Side-chain preferences of a minibinder for a SPOR domain-containing protein

A lone histidine marks the site considered here, on a SPOR domain-containing protein from Nostocales. It shares a helix with an arginine and several aliphatic residues, while neighboring strands and a loop add further hydrophobic side chains and another arginine.

The target sequence, possibly a single domain of the protein, was: MTYIEKLNPWCIVRHFPNMQHQIVARFRHRSDAEAHSQVLHRLIPNATFTVIFNPAVEQAAQIRL

The starting design, a minibinder of 84 residues, was: SERRVRALEELVKDHDARDGRGLMRLVVEFVEQKEVDFERLRRRIRRKIRAAGRRLSSLEIAEIMFDAFQEVLEEVERERRRNQ

Predicted structure:
């Protein structure tokens, strides 16, 4: 976990049908994450995005490496 | 690819592009997945940024990039349908 990831704990997470997840972007403020998520949803309606608070670990890269 | 991400970062270096690298990676992913011409997209984004005529926020830049991607994708899909 990098220092930058600890400073930007609000994540936009992309969900896939096979129950996999991908952290797309990180923001320091929830409002910024929510605003960008709305843009992504409007322009890519077939993809599923959610905003989560994740200060320590990327969902897809939780294990080392 | 990382080279394409850096090319997008160069377009917005004089703007407020905070937290934008992850979103640029997503745009590049869609370009590669949909086989969209990256240079056509890059020129479209540059044109939209220049047309704004002012310093843009991170949200405005994200909107421009994804709007431009959608426009180019629709053009490519129309071209494919006409040629079938």

All structures and outcomes below are computed predictions, and none was checked by experiment. The starting design could not be placed on the target with confidence. Each mutant was made from, and compared with, the best design up to that point, called the current lead.

1. Threonine in place of Leu26, in the binder's second helix, was predicted to be damaging. Neither design had a reliable position on the target, so contacts could not explain the result. Threonine is smaller, more polar and less suited to helices than leucine, and any of these may have mattered.

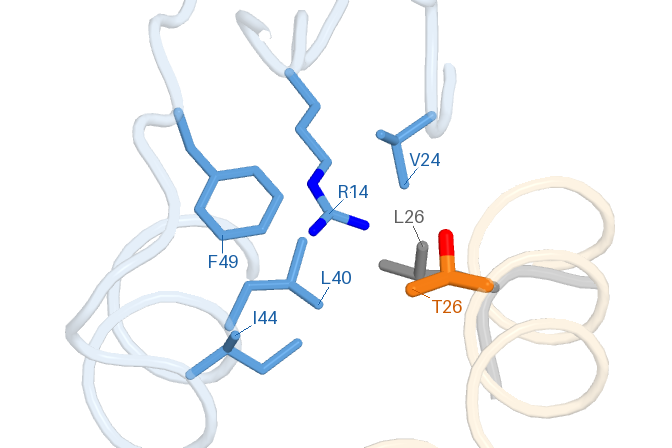
Threonine (orange) in place of Leu26 (gray), with target residues Arg14, Val24, Leu40, Ile44 and Phe49 in blue. Each close-up shows one of several predicted models, with close polar atoms joined by dashes; a bond that most other predictions lack is treated as absent in the text.

2. With tryptophan in place of Phe66, in the binder's fourth helix, predicted affinity was lower. Enlarging the aromatic side chain left the complex undefined, with no contacts to interpret, and the starting design remained the current lead.

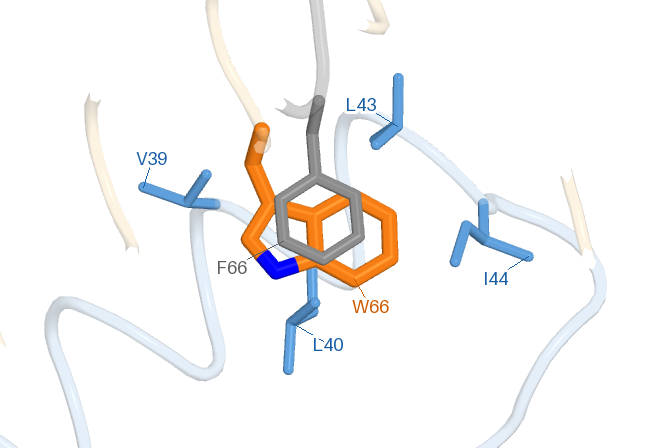
Tryptophan in place of Phe66, shown with target residues Val39, Leu40, Leu43 and Ile44.

3. Proline in place of Asp19, in a binder loop, was predicted to improve binding. The binder now took up a defined position, although the proline itself made no consistent contact with the target. The benefit was probably indirect, since proline restricts the backbone and may have steadied the loop leading into the second helix. This mutant became the current lead.

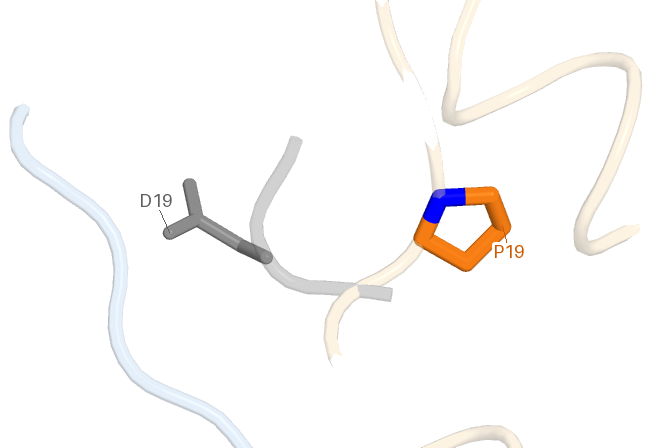
Proline in place of Asp19, with the earlier binder superimposed on the mutant's pose and no target residue near enough to draw.

4. Leucine in place of Gly20, the next residue of that loop, came out behind in the prediction. The glycine had no lasting contact with the target, yet without it the binder's placement became uncertain. The loop may need a backbone conformation that glycine adopts more easily than leucine.

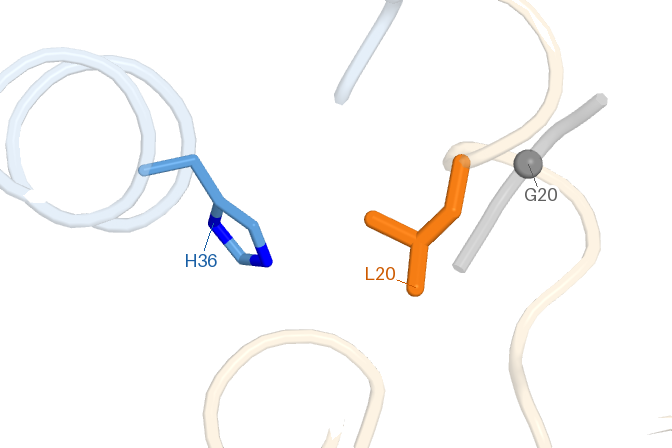
Leucine in place of Gly20, shown with the target's His36.

5. Tryptophan in place of both Leu26 and Phe30, in the second helix, was computed to be strongly unfavorable. In the current lead, Leu26 lay against the target's Arg14, Leu40 and Phe49, and Phe30 against its Ile44. The mutant had no dependable binding mode. Crowding by the bulky indole rings was a plausible cause, though their effects could not be separated.

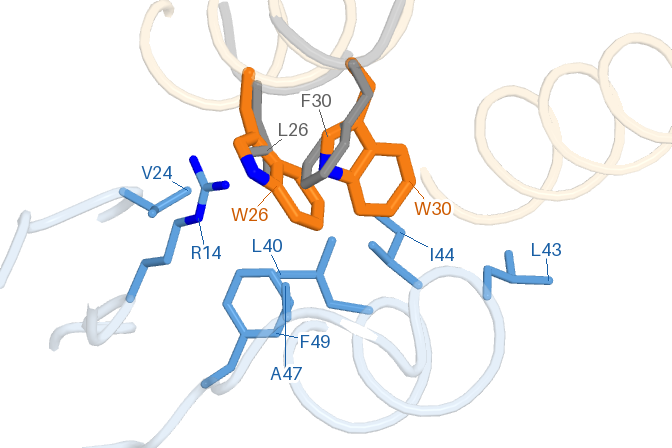
Tryptophans in place of Leu26 and Phe30, superimposed on the earlier design's pose, with target residues including Arg14, Leu40, Ile44 and Phe49.

6. Tyrosine in place of Leu26, on its own, was predicted to impair binding severely. Leucine's packing against the target's Arg14, Leu40 and Phe49 gave way to an unresolved complex. This largely nonpolar patch probably could not accommodate a long, rigid ring tipped with a hydroxyl group.

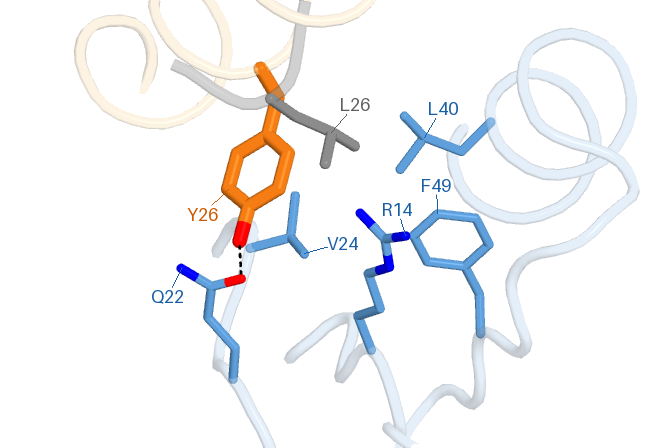
Tyrosine in place of Leu26, among target residues Arg14, Gln22, Val24, Leu40 and Phe49.

7. Tryptophan in place of Leu23, together with leucine in place of Glu29, lowered predicted affinity. Both positions lie in the second helix, where Leu23 had touched the target's Ala25 and Glu29 had formed a salt bridge with its Arg14. The mutant could not be positioned reliably. Leucine cannot replace that charge pairing, and tryptophan may have been too large, but neither mutation was tested alone.

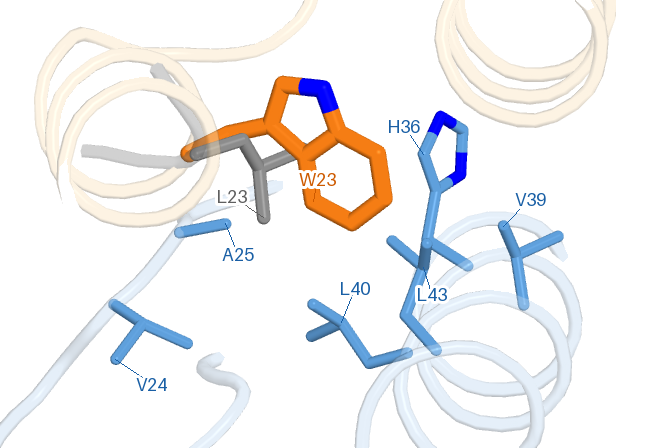
Tryptophan in place of Leu23, with target residues including Val24, Ala25, His36 and Leu40.

8. Valine in place of Phe66 and alanine in place of Glu74, both in the fourth helix, were together predicted to be advantageous. Phe66 had rested on the target's Leu40, Leu43 and Ile44, whereas valine met its Val39, Arg42 and Leu43. Position 74 made no persistent contact in either design. Elsewhere, Pro19 gained packing on the target's Phe27, Phe69 reached the target's Leu43, and Gln70 formed a hydrogen bond to the target backbone at Arg42, while Leu23 left the target's Ala25. The smaller valine may have let the helix settle differently, although a contribution from alanine, which favors helices, could not be excluded. Both mutations were carried forward.

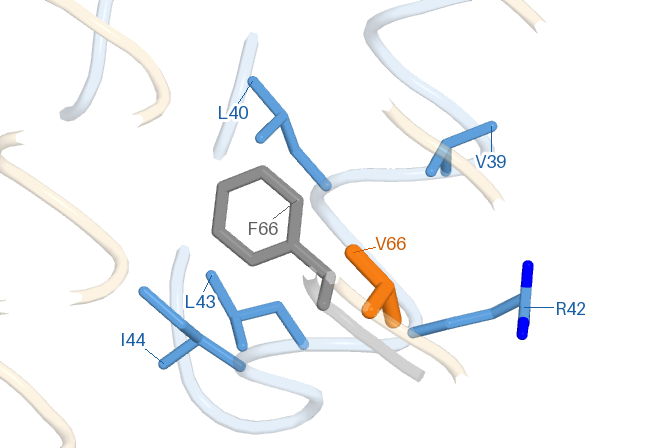
Valine in place of Phe66, with target residues Val39, Leu40, Arg42, Leu43 and Ile44.

9. Tyrosine in place of Phe30 was predicted to be tolerated, with essentially no change. Phenylalanine had lain against the target's Arg14 and Ile44, and tyrosine lay against its Leu43 and Ile44. Adding a hydroxyl thus exchanged one partner for another without evident benefit, and the current lead kept Phe30.

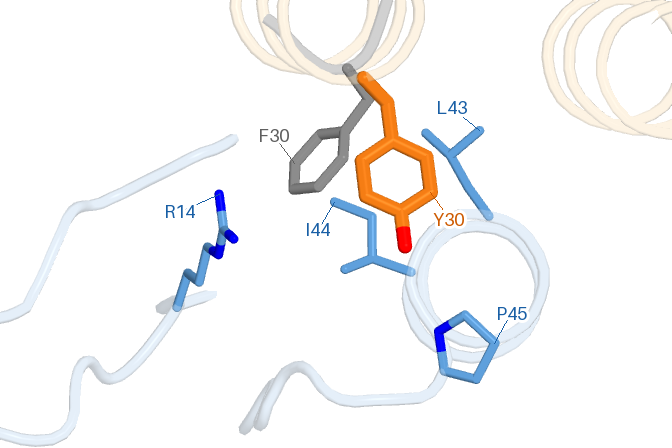
Tyrosine in place of Phe30, beside target residues Arg14, Leu43, Ile44 and Pro45.

10. Tyrosine in place of Gln70, in the fourth helix, left predicted affinity about the same. Glutamine had hydrogen-bonded to the target backbone at Arg42; tyrosine bonded to it at Leu43 and also packed against that leucine. Meanwhile the binder's Phe30 lost touch with the target's Arg14. Gains and losses may have cancelled, and the mutation was not retained.

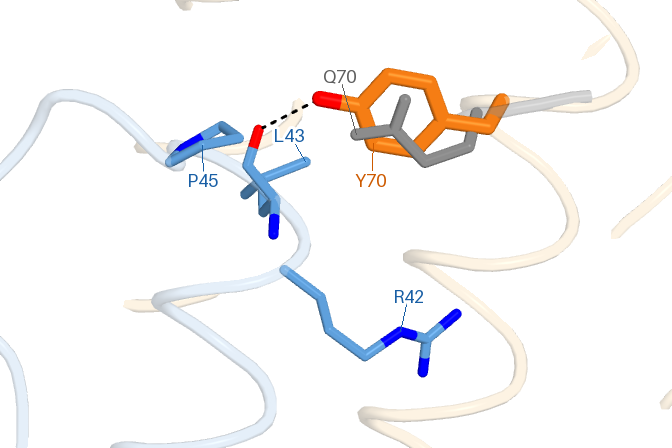
Tyrosine in place of Gln70, with target residues Arg42, Leu43 and Pro45.

11. A mutant with asparagine in place of Val27 and glutamine in place of Asp67 came out far behind in the prediction. Val27, in the second helix, had only grazed the target's Leu43, while Asp67, in the fourth, had formed a salt bridge with the target's Arg42. No trustworthy complex emerged afterwards. Neutralizing the aspartate, placing a polar amide beside a hydrophobic surface, or both could have been responsible.

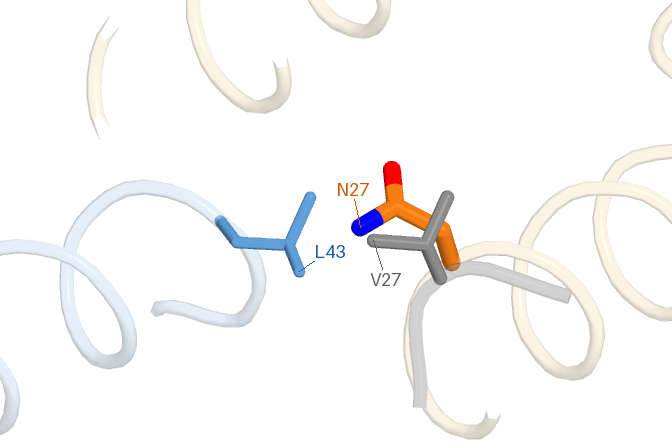
Asparagine in place of Val27, next to the target's Leu43.

12. Glycine in place of Leu26, combined with lysine in place of Leu59, was predicted to be highly damaging. Leu26 had nestled among the target's Arg14, Val24, Leu40, Ile44 and Phe49, and Leu59, in the fourth helix, had covered its Ala35 and His36. The mutant lacked a well-defined position. Glycine removes the side chain and tends to loosen helices, while lysine introduces charge where nonpolar packing had been, so either could have driven the loss.

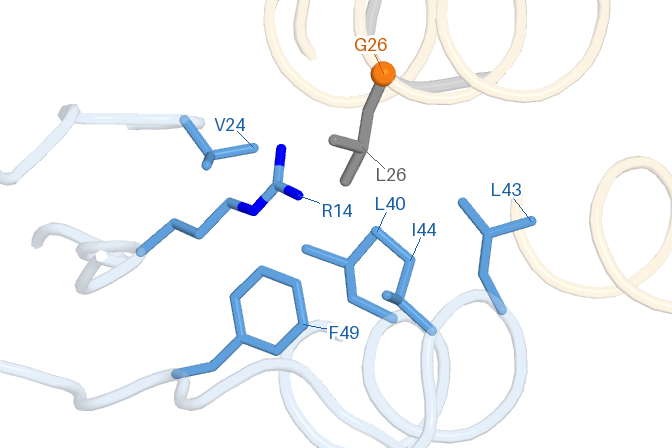
Glycine in place of Leu26, overlaid on the earlier design's pose, with target residues including Val24, Leu40, Ile44 and Phe49.

13. With leucine in place of Val66 and phenylalanine in place of Gln70, predicted affinity was much lower. Valine had fitted against the target's Val39, Arg42 and Leu43, and glutamine had bonded to the target backbone at Arg42; the mutant's orientation was uncertain. A phenylalanine side chain cannot make the hydrogen bond that glutamine and tyrosine both supplied, and leucine may have restored unwelcome bulk at position 66. Their separate shares remained unknown.

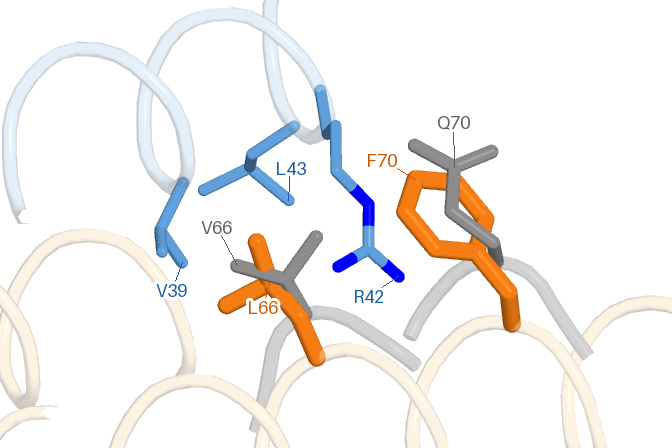
Leucine in place of Val66 and phenylalanine in place of Gln70, with target residues Val39, Arg42 and Leu43.

14. Glutamine in place of Phe30 was computed to be strongly favorable. Packing shifted from the target's Arg14 and Ile44 to its Leu43 and Ile44, and the binder's Pro19 parted from the target's Phe27. Tyrosine had reached the same partners without benefit, so the contacts alone did not explain the gain. A slimmer, flexible side chain may have suited this spot better than a ring, laying its methylene groups on the target while leaving its amide hydrated. This mutant became the current lead.

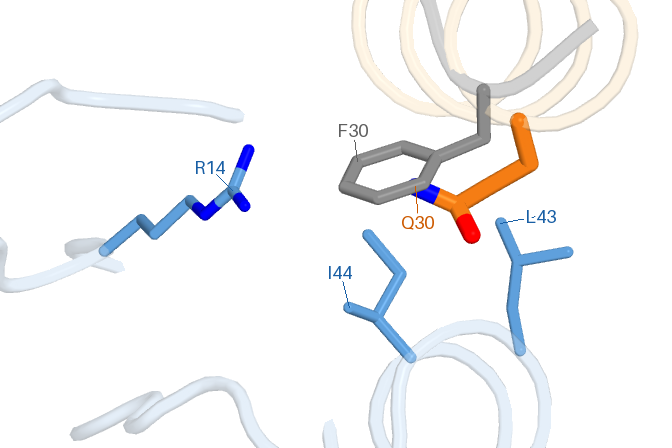
Glutamine in place of Phe30, with target residues Arg14, Leu43 and Ile44.

15. Isoleucine in place of Glu63, in the fourth helix, came out level in the prediction. Either side chain merely brushed the target's Val39 and Arg42, which suggested a position too peripheral for charge or hydrophobicity to matter much. The glutamate was kept.

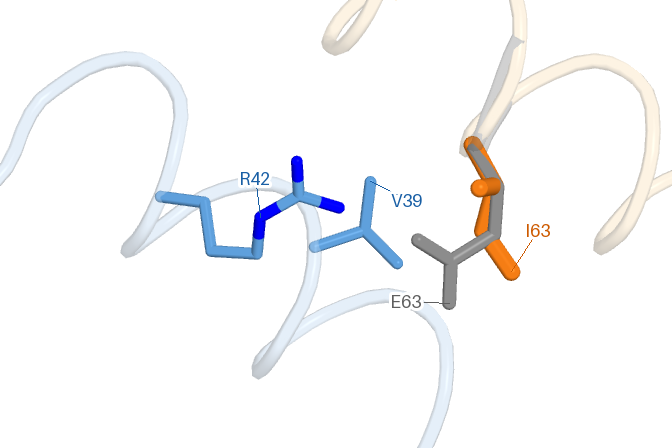
Isoleucine in place of Glu63, near target residues Val39 and Arg42.

16. Phenylalanine in place of Leu26 was predicted to impair binding greatly. Leucine had contacted the target's Val24, Leu40, Ile44 and Phe49; the ring kept most of these partners but exchanged the target's Phe49 for its Arg14. Since phenylalanine is also hydrophobic, size and shape were the likelier problem, consistent with the tyrosine and tryptophan mutants at this position.

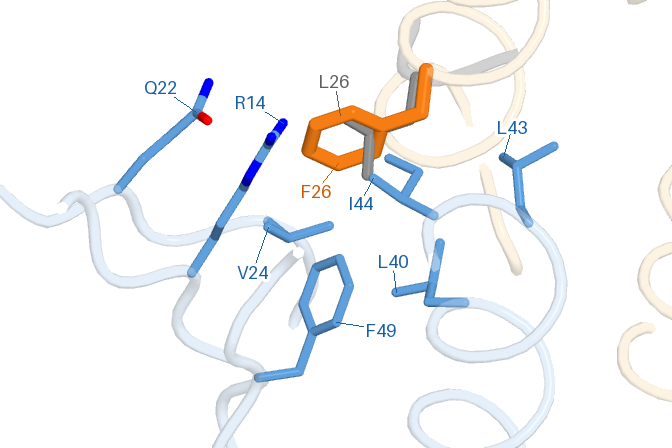
Phenylalanine in place of Leu26, with target residues including Arg14, Val24, Leu40, Ile44 and Phe49.

The best design overall was mutant 14, which carried Pro19, Gln30, Val66 and Ala74. Its predicted affinity was far higher than that of the starting design, and its interface was modelled with confidence.

Its sequence was: SERRVRALEELVKDHDARPGRGLMRLVVEQVEQKEVDFERLRRRIRRKIRAAGRRLSSLEIAEIMVDAFQEVLAEVERERRRNQ

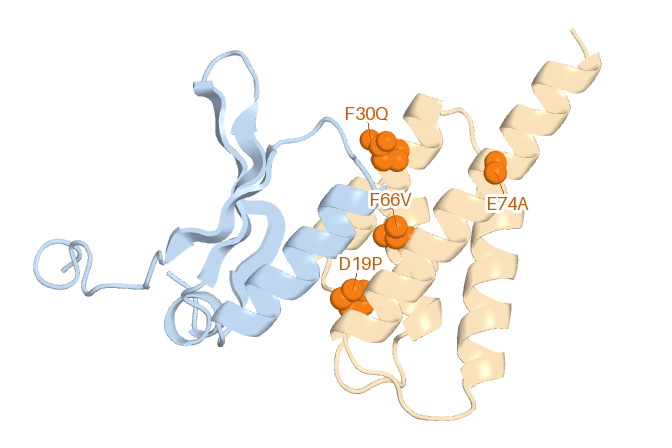
The whole final complex, with the target pale blue, the binder pale orange and the side chains that differ from the start as orange spheres.

The predictions favored a binder that presented two helices to the target's hydrophobic surface. On the second helix, leucine was preferred at position 26, against the target's Val24, Leu40, Ile44 and Phe49. Leu23 and Val27 added packing on the target's Leu40 and Leu43, respectively, and glutamine outperformed aromatic residues at position 30. On the fourth helix, the compact Val66, introduced only alongside Ala74, joined Phe69 on the target's Leu43, while Leu59 covered its Ala35 and His36. Polar pairs completed the modelled interface: the acidic Glu29 and Asp67 met the target's Arg14 and Arg42, Ser58 hydrogen-bonded to its His36, and position 70 accepted glutamine or tyrosine as a partner for the target backbone. In the binder loop, proline followed by glycine was preferred at positions 19 and 20.

The predictions argued most clearly against an aromatic or small polar residue at position 26. With less certainty, because the evidence came from paired mutations, they also disfavored removing either salt bridge, placing polar residues at positions 27 or 59, adding bulk at positions 23 or 66, and giving up the hydrogen bond at position 70.